Researcher: The target is a DUF600 family protein from Eubacteriales, possibly just one domain of it, with this sequence: MNLDFQDIFNELLNILPSGWENAIFMAEYTSGSYSMRCYSKESNNNYINVMKMKGISKPQVIKTYKALNDIFQKERMELVESSWYAITLKFDKNGKFSSDFDYNSHEENVLEYLEQWEQKNVL

The binder is a nanobody, numbered sequentially along its chain, and starts as: QVQLQESGGGLVQPGGSLRLSCAASGSIFSIANLGWYRQAPGKQRELVAAINFLGSTDYADSVKGRFTISRDNAKNTVYLQMNSLKPEDTAVYYCTADFLRYFRTYWGQGTQVTVSS

A model of the two together, with the target as the first chain:
Amino acid sequence: MNLDFQDIFNELLNILPSGWENAIFMAEYTSGSYSMRCYSKESNNNYINVMKMKGISKPQVIKTYKALNDIFQKERMELVESSWYAITLKFDKNGKFSSDFDYNSHEENVLEYLEQWEQKNVL
Amino acid sequence: QVQLQESGGGLVQPGGSLRLSCAASGSIFSIANLGWYRQAPGKQRELVAAINFLGSTDYADSVKGRFTISRDNAKNTVYLQMNSLKPEDTAVYYCTADFLRYFRTYWGQGTQVTVSS
Repeated sequence: MNLDFQDIFNELLNILPSGWENAIFMAEYTSGSYSMRCYSKESNNNYINVMKMKGISKPQVIKTYKALNDIFQKERMELVESSWYAITLKFDKNGKFSSDFDYNSHEENVLEYLEQWEQKNVL
Repeated sequence: QVQLQESGGGLVQPGGSLRLSCAASGSIFSIANLGWYRQAPGKQRELVAAINFLGSTDYADSVKGRFTISRDNAKNTVYLQMNSLKPEDTAVYYCTADFLRYFRTYWGQGTQVTVSS
């Protein structure tokens, strides 16, 4: 495992709104694509996708996700036989942090997988 | 499911030209932002050219005036016309498609471009 979680966190800070308290990030890979999402909340509010927040730069979000893809794909290419297909990161403003990896491919039903992931982790 | 397939790479002398094509299969497409990236041995992948779904283009400084990106939505194809090629253009070139609805990015397998005398 060669992931630099500090570099990943520093990239994600570029897209978190001021006043964020908790965040959840997820990246998911198929054989020729990736998708990513980041949710944040403040105080007792619900999680909201950062792309839907007022004042968030959508070009900056896209730039951040492409930078994260470079980090993730470097490791995934090194782990050929044991590569993970999804990563979930949960963290807060105080530095509490957790990661979870899914080693199963969900390419046949990726939209259903992502909906179930959102229901379990965000909603 | 979308798949991207690049073609048109090869060996060319300095000053020569190549046209890369990238055909998309599956449901895309007219709403995708398309791009070409390249990766030389031992270097990070870099953006070469991008064209958004409205047709607006962007280029790396190193290729401005020499490369032209275009798209043909009827053929589900994006092109990269590469003129006045230099040895430093040698790389594997990758086609990408960004679908903003799900923030999903697709990439192809890449096509090798080699510029040498």

How does it sit?

Modeller: Structures and outcomes here are computed, not measured, and each effect reflects how a predicted interface is rated. The binder's CDR3 loop runs alongside a target strand. Binder Thr105 and framework Trp107 make backbone hydrogen bonds to target Tyr34 and Gly32, and binder Tyr106 rests on target Ser33. Binder Arg104 forms a salt bridge with target Glu28 and hydrogen bonds to Ser33 and Ser35.

On the target's helices, Lys66 takes a salt bridge from binder Asp98 and a hydrogen bond from binder Tyr37. Binder Leu100, Tyr102 and Phe103 lie against target Ile62, Leu111 and Met51, respectively.

Researcher: What happens with tyrosine in place of Phe103 and valine in place of Thr105?

Modeller: The mutant ranks better and becomes the template for further replacements. Where phenylalanine meets only target Met51, tyrosine lies against Tyr34, Met36, Ile62 and Tyr65 and hydrogen bonds to Tyr34. Valine, shaped like threonine but nonpolar, keeps the backbone bond and packing with target Tyr34. Binder Tyr37 loses its bond, and Arg104 nears the like charge of target Arg37. Fuller packing may outweigh those costs, though neither replacement can take the credit alone.

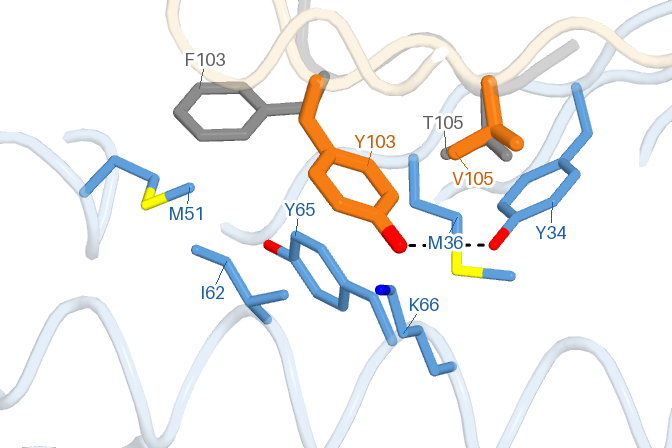
Tyrosine at 103 and valine at 105 near target Tyr34, Met36, Ile62 and Tyr65, with old side chains gray, new ones orange and target residues blue. Here and below, any dashes link polar atoms that lie close in one sampled model; only those that persist from model to model count as bonds in the text.

Researcher: And isoleucine in place of Ala32, in CDR1?

Modeller: The modelled interaction gets stronger, so Ile32 joins the template. Alanine has no lasting target contact, and isoleucine only grazes target Ile62. Elsewhere, binder Tyr102 and Tyr103 gain backbone hydrogen bonds to target Arg37 and Met36, while Leu100 leaves target Ile62 and Tyr103 leaves target Tyr34. The larger side chain may help indirectly, settling CDR3 along the strand.

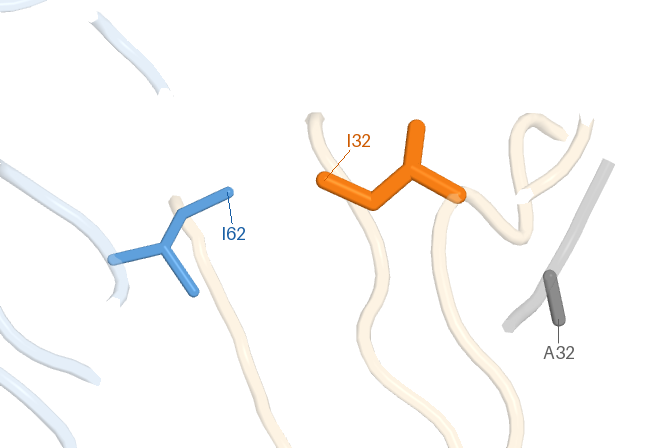
Isoleucine in place of Ala32, beside target Ile62.

Researcher: What about phenylalanine in place of Tyr103 and threonine in place of Val105, keeping Ile32?

Modeller: That ranks far worse, and the template stands. Phenylalanine packs against target Met51, Ile62 and Tyr65, as tyrosine now does, and threonine keeps valine's contacts with target Tyr34. Binder Trp107 gains contact with target Tyr29, but the backbone bonds to target Met36 and Arg37 disappear. The shorter strand pairing may explain the drop.

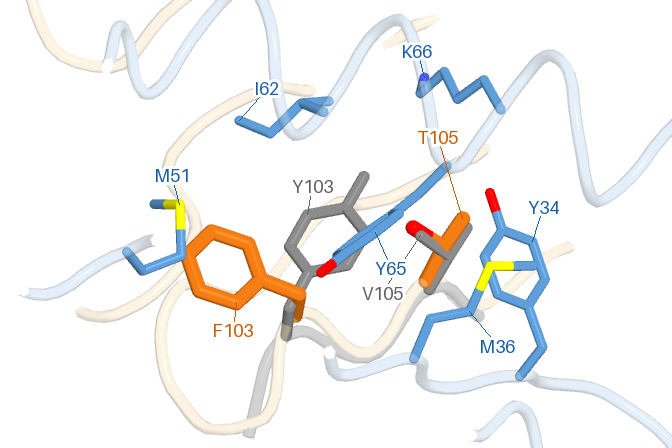
Phenylalanine at 103 and threonine at 105, with target Tyr34, Met36, Met51, Ile62 and Tyr65.

Researcher: Suppose we put isoleucine in place of Asn33, serine in place of Arg104 and aspartate in place of Val105.

Modeller: The modelled interaction gets far weaker, and the mutant is dropped. It has no reliable pose, so I can only reason from the template. Binder Asn33 merely brushes target Ile62, but serine is too short and uncharged to replace Arg104's salt bridge, and aspartate puts a charge where valine meets the ring of target Tyr34. Any of the replacements could contribute.

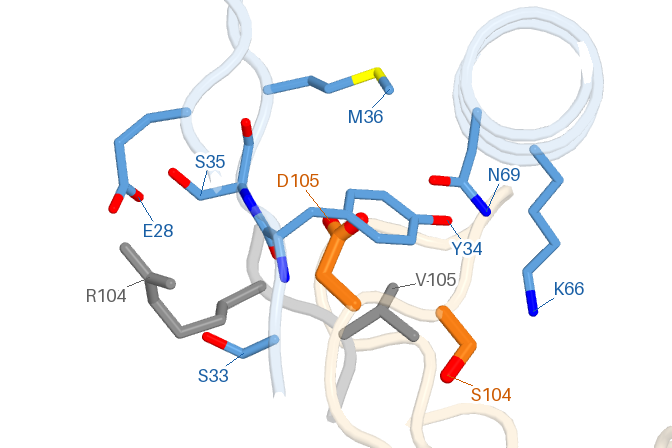
Serine at 104 and aspartate at 105, laid onto the template's pose near target Glu28, Ser33, Tyr34 and Ser35.

Researcher: How does histidine in place of Arg104 fare by itself?

Modeller: It ranks far worse, so arginine stays. Histidine retains only some packing against target Ser35, losing the salt bridge to Glu28 and the hydrogen bonds to Ser33 and Ser35. Shorter and mostly neutral, it probably lacks the reach and charge with which arginine serves these partners at once.

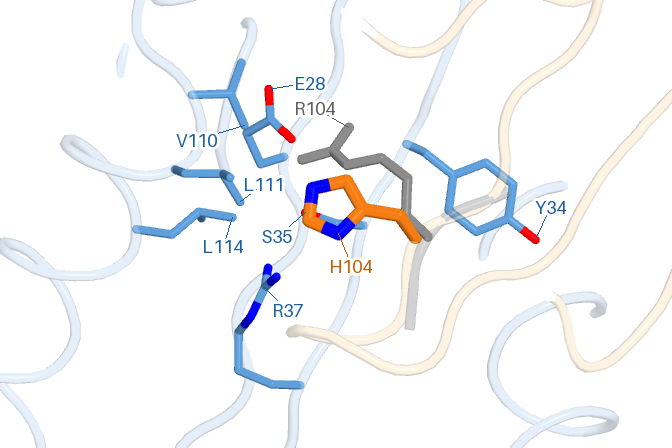
Histidine in place of Arg104, near target Glu28, Tyr34, Ser35 and Arg37.

Researcher: And tryptophan in place of Tyr102 with leucine in place of Arg104?

Modeller: This pair leaves the modelled interaction much weaker and is set aside. The prediction cannot place the binder with confidence. Leucine has no way to form arginine's polar side-chain bonds, which may be explanation enough. Whether tryptophan's larger ring could take over tyrosine's contact with target Leu111 remains open.

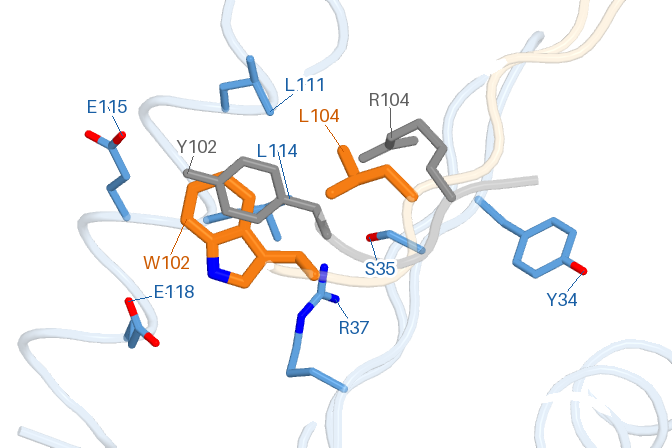
Tryptophan at 102 and leucine at 104, with target Ser35, Arg37, Leu111 and Leu114.

Researcher: What does lysine in place of Asp98 do?

Modeller: The mutant ranks far worse, and the template keeps aspartate. No dependable pose emerges. Asp98 pairs with target Lys66, so reversing its charge would likely turn an attraction into a repulsion.

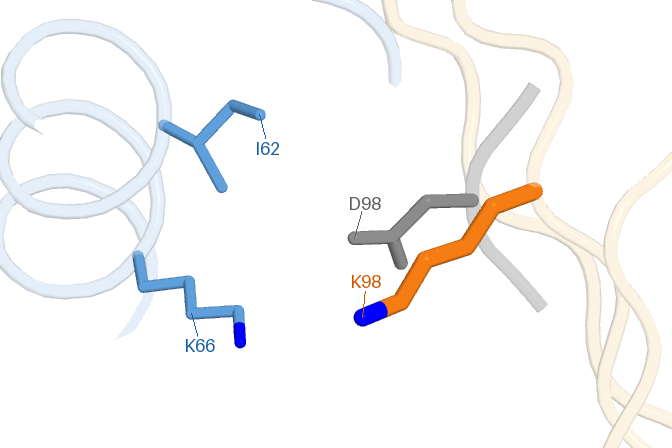
Lysine in place of Asp98, with target Ile62 and Lys66.

Researcher: How about arginine in place of Tyr103?

Modeller: The modelled interaction gets far weaker, so Tyr103 stays. With the mutant's placement uncertain, the clue is tyrosine's setting among target Met51, Ile62 and Tyr65. That largely nonpolar patch presumably suits an aromatic ring better than a flexible, charged side chain.

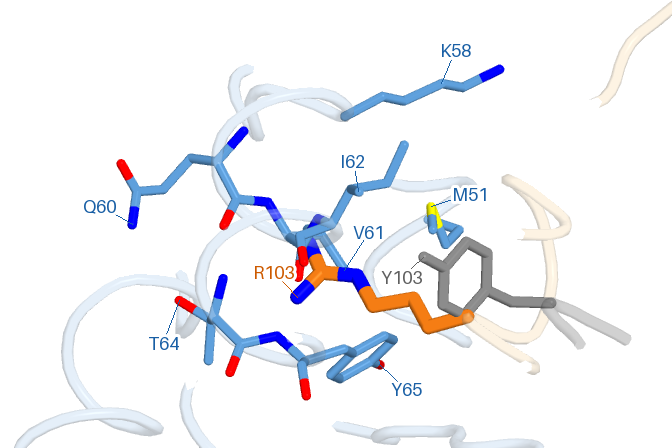
Arginine in place of Tyr103, laid onto the template's pose near target Met51, Ile62 and Tyr65.

Researcher: And threonine in place of Ile28?

Modeller: The ranking is about the same, and the template is unchanged. Neither side chain at this CDR1 position holds a contact with the target, so the added polarity seems to matter little.

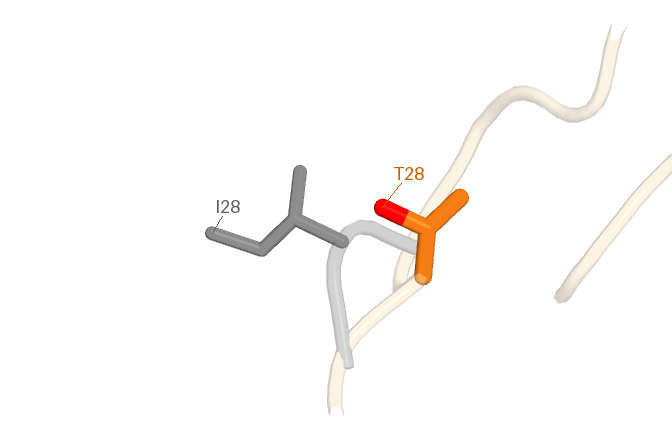
Threonine in place of Ile28, with no target residue close enough to draw.

Researcher: What comes of phenylalanine in place of Ile32 and serine in place of Arg104?

Modeller: Together they rank much worse and are not kept. The binder's position becomes uncertain. Serine again removes the group that bonds to target Glu28, Ser33 and Ser35. Phenylalanine might also crowd the spot where isoleucine skims target Ile62, but its effect cannot be separated out.

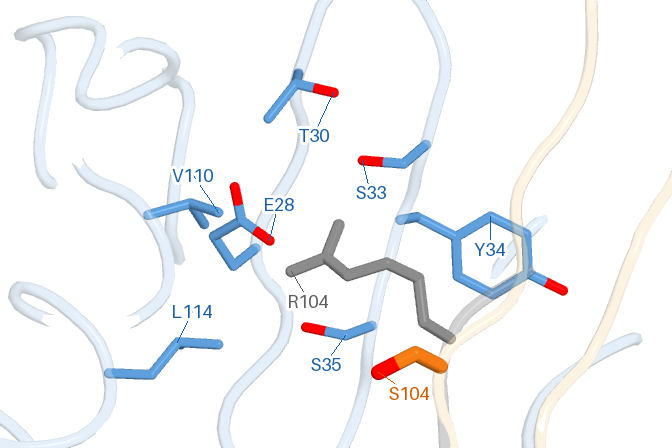
Serine in place of Arg104, with target Glu28, Ser33, Tyr34 and Ser35.

Researcher: And tyrosine in place of Arg104?

Modeller: With tyrosine the modelled interaction gets far weaker, and arginine remains. No trustworthy pose results. Tyrosine is large and can hydrogen bond, but offers target Glu28 no positive charge. Alongside the histidine mutant, this suggests that bulk and polarity alone are not enough here.

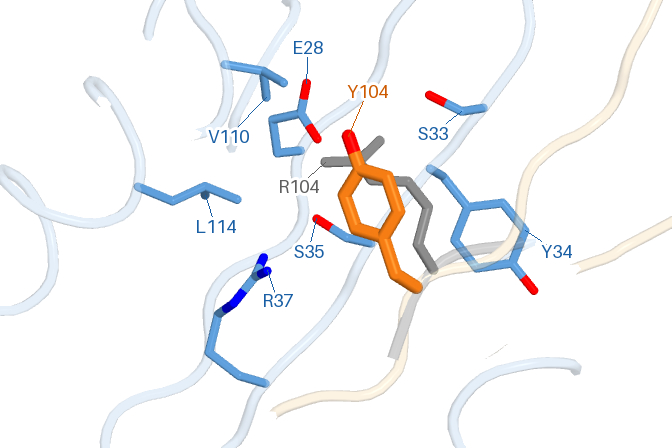
Tyrosine in place of Arg104, with target Glu28, Ser33, Ser35 and Arg37.

Researcher: What about tyrosine in place of Asp98 plus phenylalanine in place of Tyr102?

Modeller: This mutant ranks far worse and is discarded. Neither new residue keeps a consistent target contact. Gone are the salt bridge to target Lys66, the backbone bond to Arg37 and the packing against Leu111. Binder Tyr37 regains its hydrogen bond to Lys66, apparently a poor substitute. The lost charge is a plausible cause, though phenylalanine may share the blame.

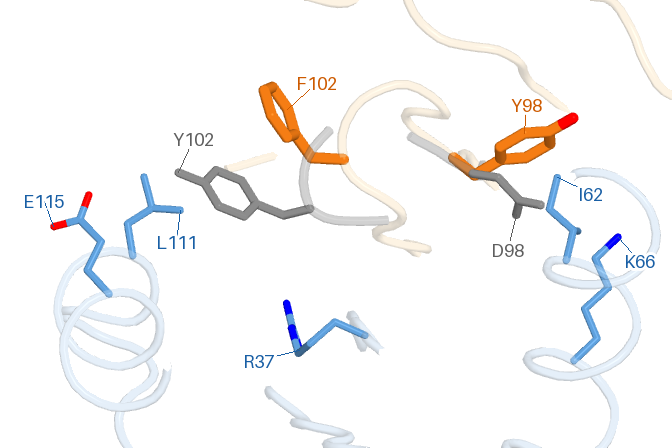
Tyrosine at 98 and phenylalanine at 102, with target Arg37, Lys66 and Leu111.

Researcher: How does leucine in place of Asn33 fare?

Modeller: The modelled interaction gets stronger, and Leu33 enters the template. Asparagine's light touch on target Ile62 gives way to an equally light one on Lys66. Leucine might suit the nonpolar stem of that lysine, but such faint contacts don't really explain the gain.

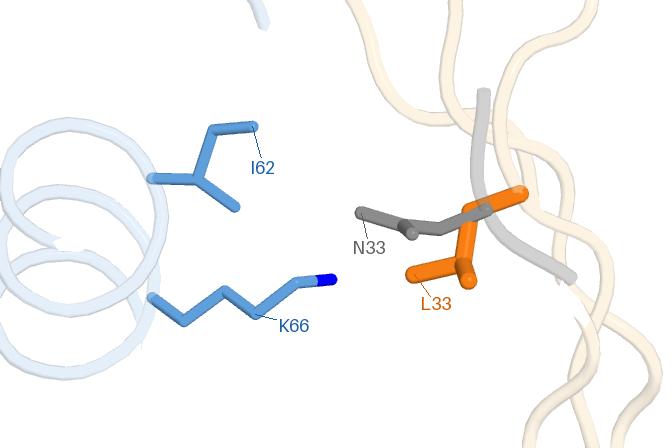
Leucine in place of Asn33, near target Ile62 and Lys66.

Researcher: And serine in place of Phe29 with threonine in place of Asn52?

Modeller: The ranking hardly moves, so neither is carried forward. These CDR1 and CDR2 positions have no sustained contact with the target before or after, which fits their tolerance.

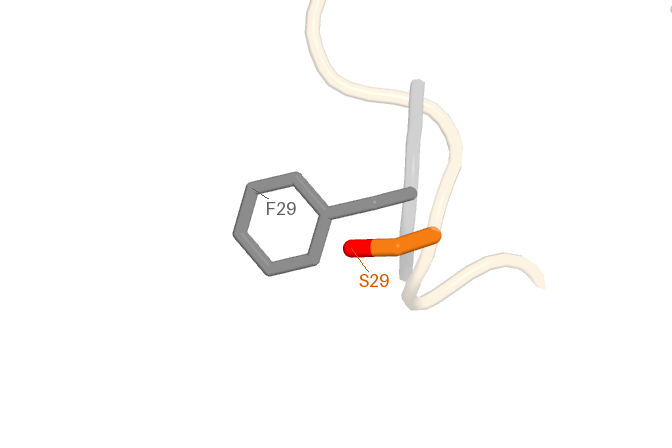
Serine in place of Phe29, with no target residue near enough to show.

Researcher: What about glutamate in place of Asp58?

Modeller: The modelled interaction is essentially unchanged, and the template stays as it is. The replacement lengthens a CDR2 side chain while keeping its charge, and neither version engages the target.

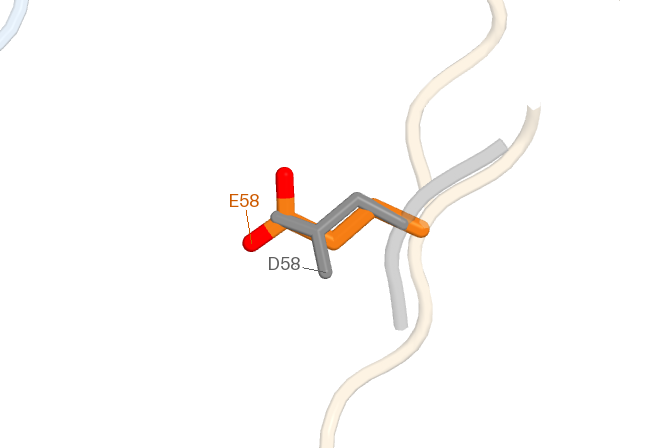
Glutamate in place of Asp58, with no target residue within drawing range.

Researcher: What happens with phenylalanine in place of Tyr103 alone?

Modeller: It ranks far worse, so tyrosine is retained. Phenylalanine keeps the backbone bond to target Met36 and the packing with Ile62 and Tyr65, but trades Met51 for Tyr34 and Lys66. Binder Tyr102 loses its backbone bond to target Arg37, as it does when phenylalanine comes with Thr105. The hydroxyl has no persistent hydrogen bond in the template, so my inference is that it helps position the ring and the neighbouring backbone.

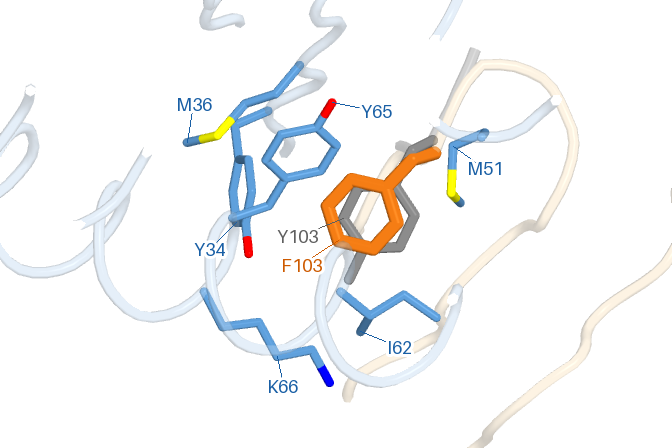
Phenylalanine in place of Tyr103, among target Tyr34, Met36, Met51, Ile62, Tyr65 and Lys66.

Researcher: And threonine in place of Phe53, glutamate in place of Asp58 and aspartate in place of Phe99?

Modeller: The modelled interaction gets stronger, and this mutant becomes the template. None of these positions steadily touches the target before or after, so contacts don't account for it. Glu58 makes little difference alone, which points toward the other replacements or the combination.

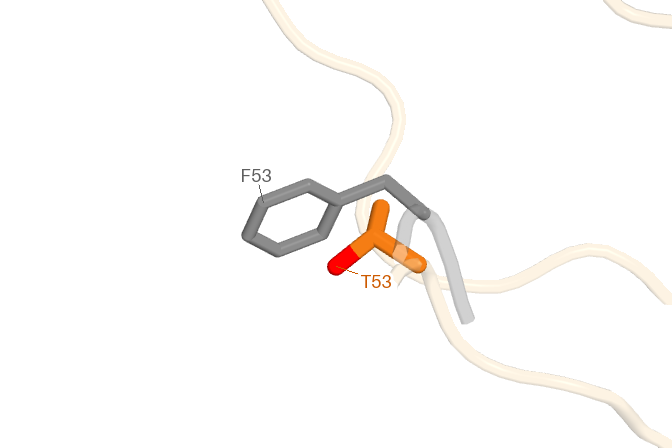
Threonine in place of Phe53, with no target residue close enough to appear.

Researcher: Which design comes out best overall?

Modeller: That last one, which ranks far better than the start and has a confidently predicted interface. It carries Ile32, Leu33, Thr53, Glu58, Asp99, Tyr103 and Val105, and reads: QVQLQESGGGLVQPGGSLRLSCAASGSIFSIILLGWYRQAPGKQRELVAAINTLGSTEYADSVKGRFTISRDNAKNTVYLQMNSLKPEDTAVYYCTADDLRYYRVYWGQGTQVTVSS

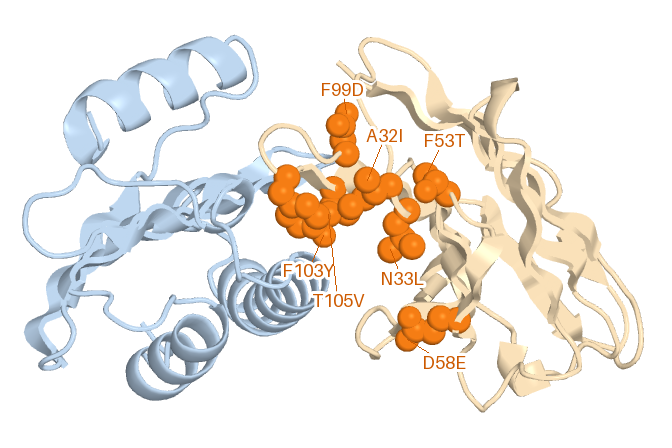
The final complex, with the target pale blue, the binder pale orange and side chains that differ from the start as orange spheres.

Researcher: So what does this target want from a binder?

Modeller: The predictions favor a CDR3 that pairs with the target's strand, with backbone bonds from binder Tyr102, Tyr103, Val105 and framework Trp107 to target Arg37, Met36, Tyr34 and Gly32. They favor arginine at 104 for target Glu28, Ser33 and Ser35, an acid at 98 for Lys66, and tyrosine at 103 against Met51, Ile62 and Tyr65.

Binder Tyr102 on target Leu111, Val105 on Tyr34 and Tyr106 on Ser33 complete the packing, though their individual worth is not isolated. At the rim, aliphatic side chains at binder positions 32 and 33 are favored, while 28, 29, 52 and 58 tolerate the replacements tried.

The predictions argue against replacing Arg104, removing or reversing the charge at 98, and putting arginine or even the closely related phenylalanine at 103.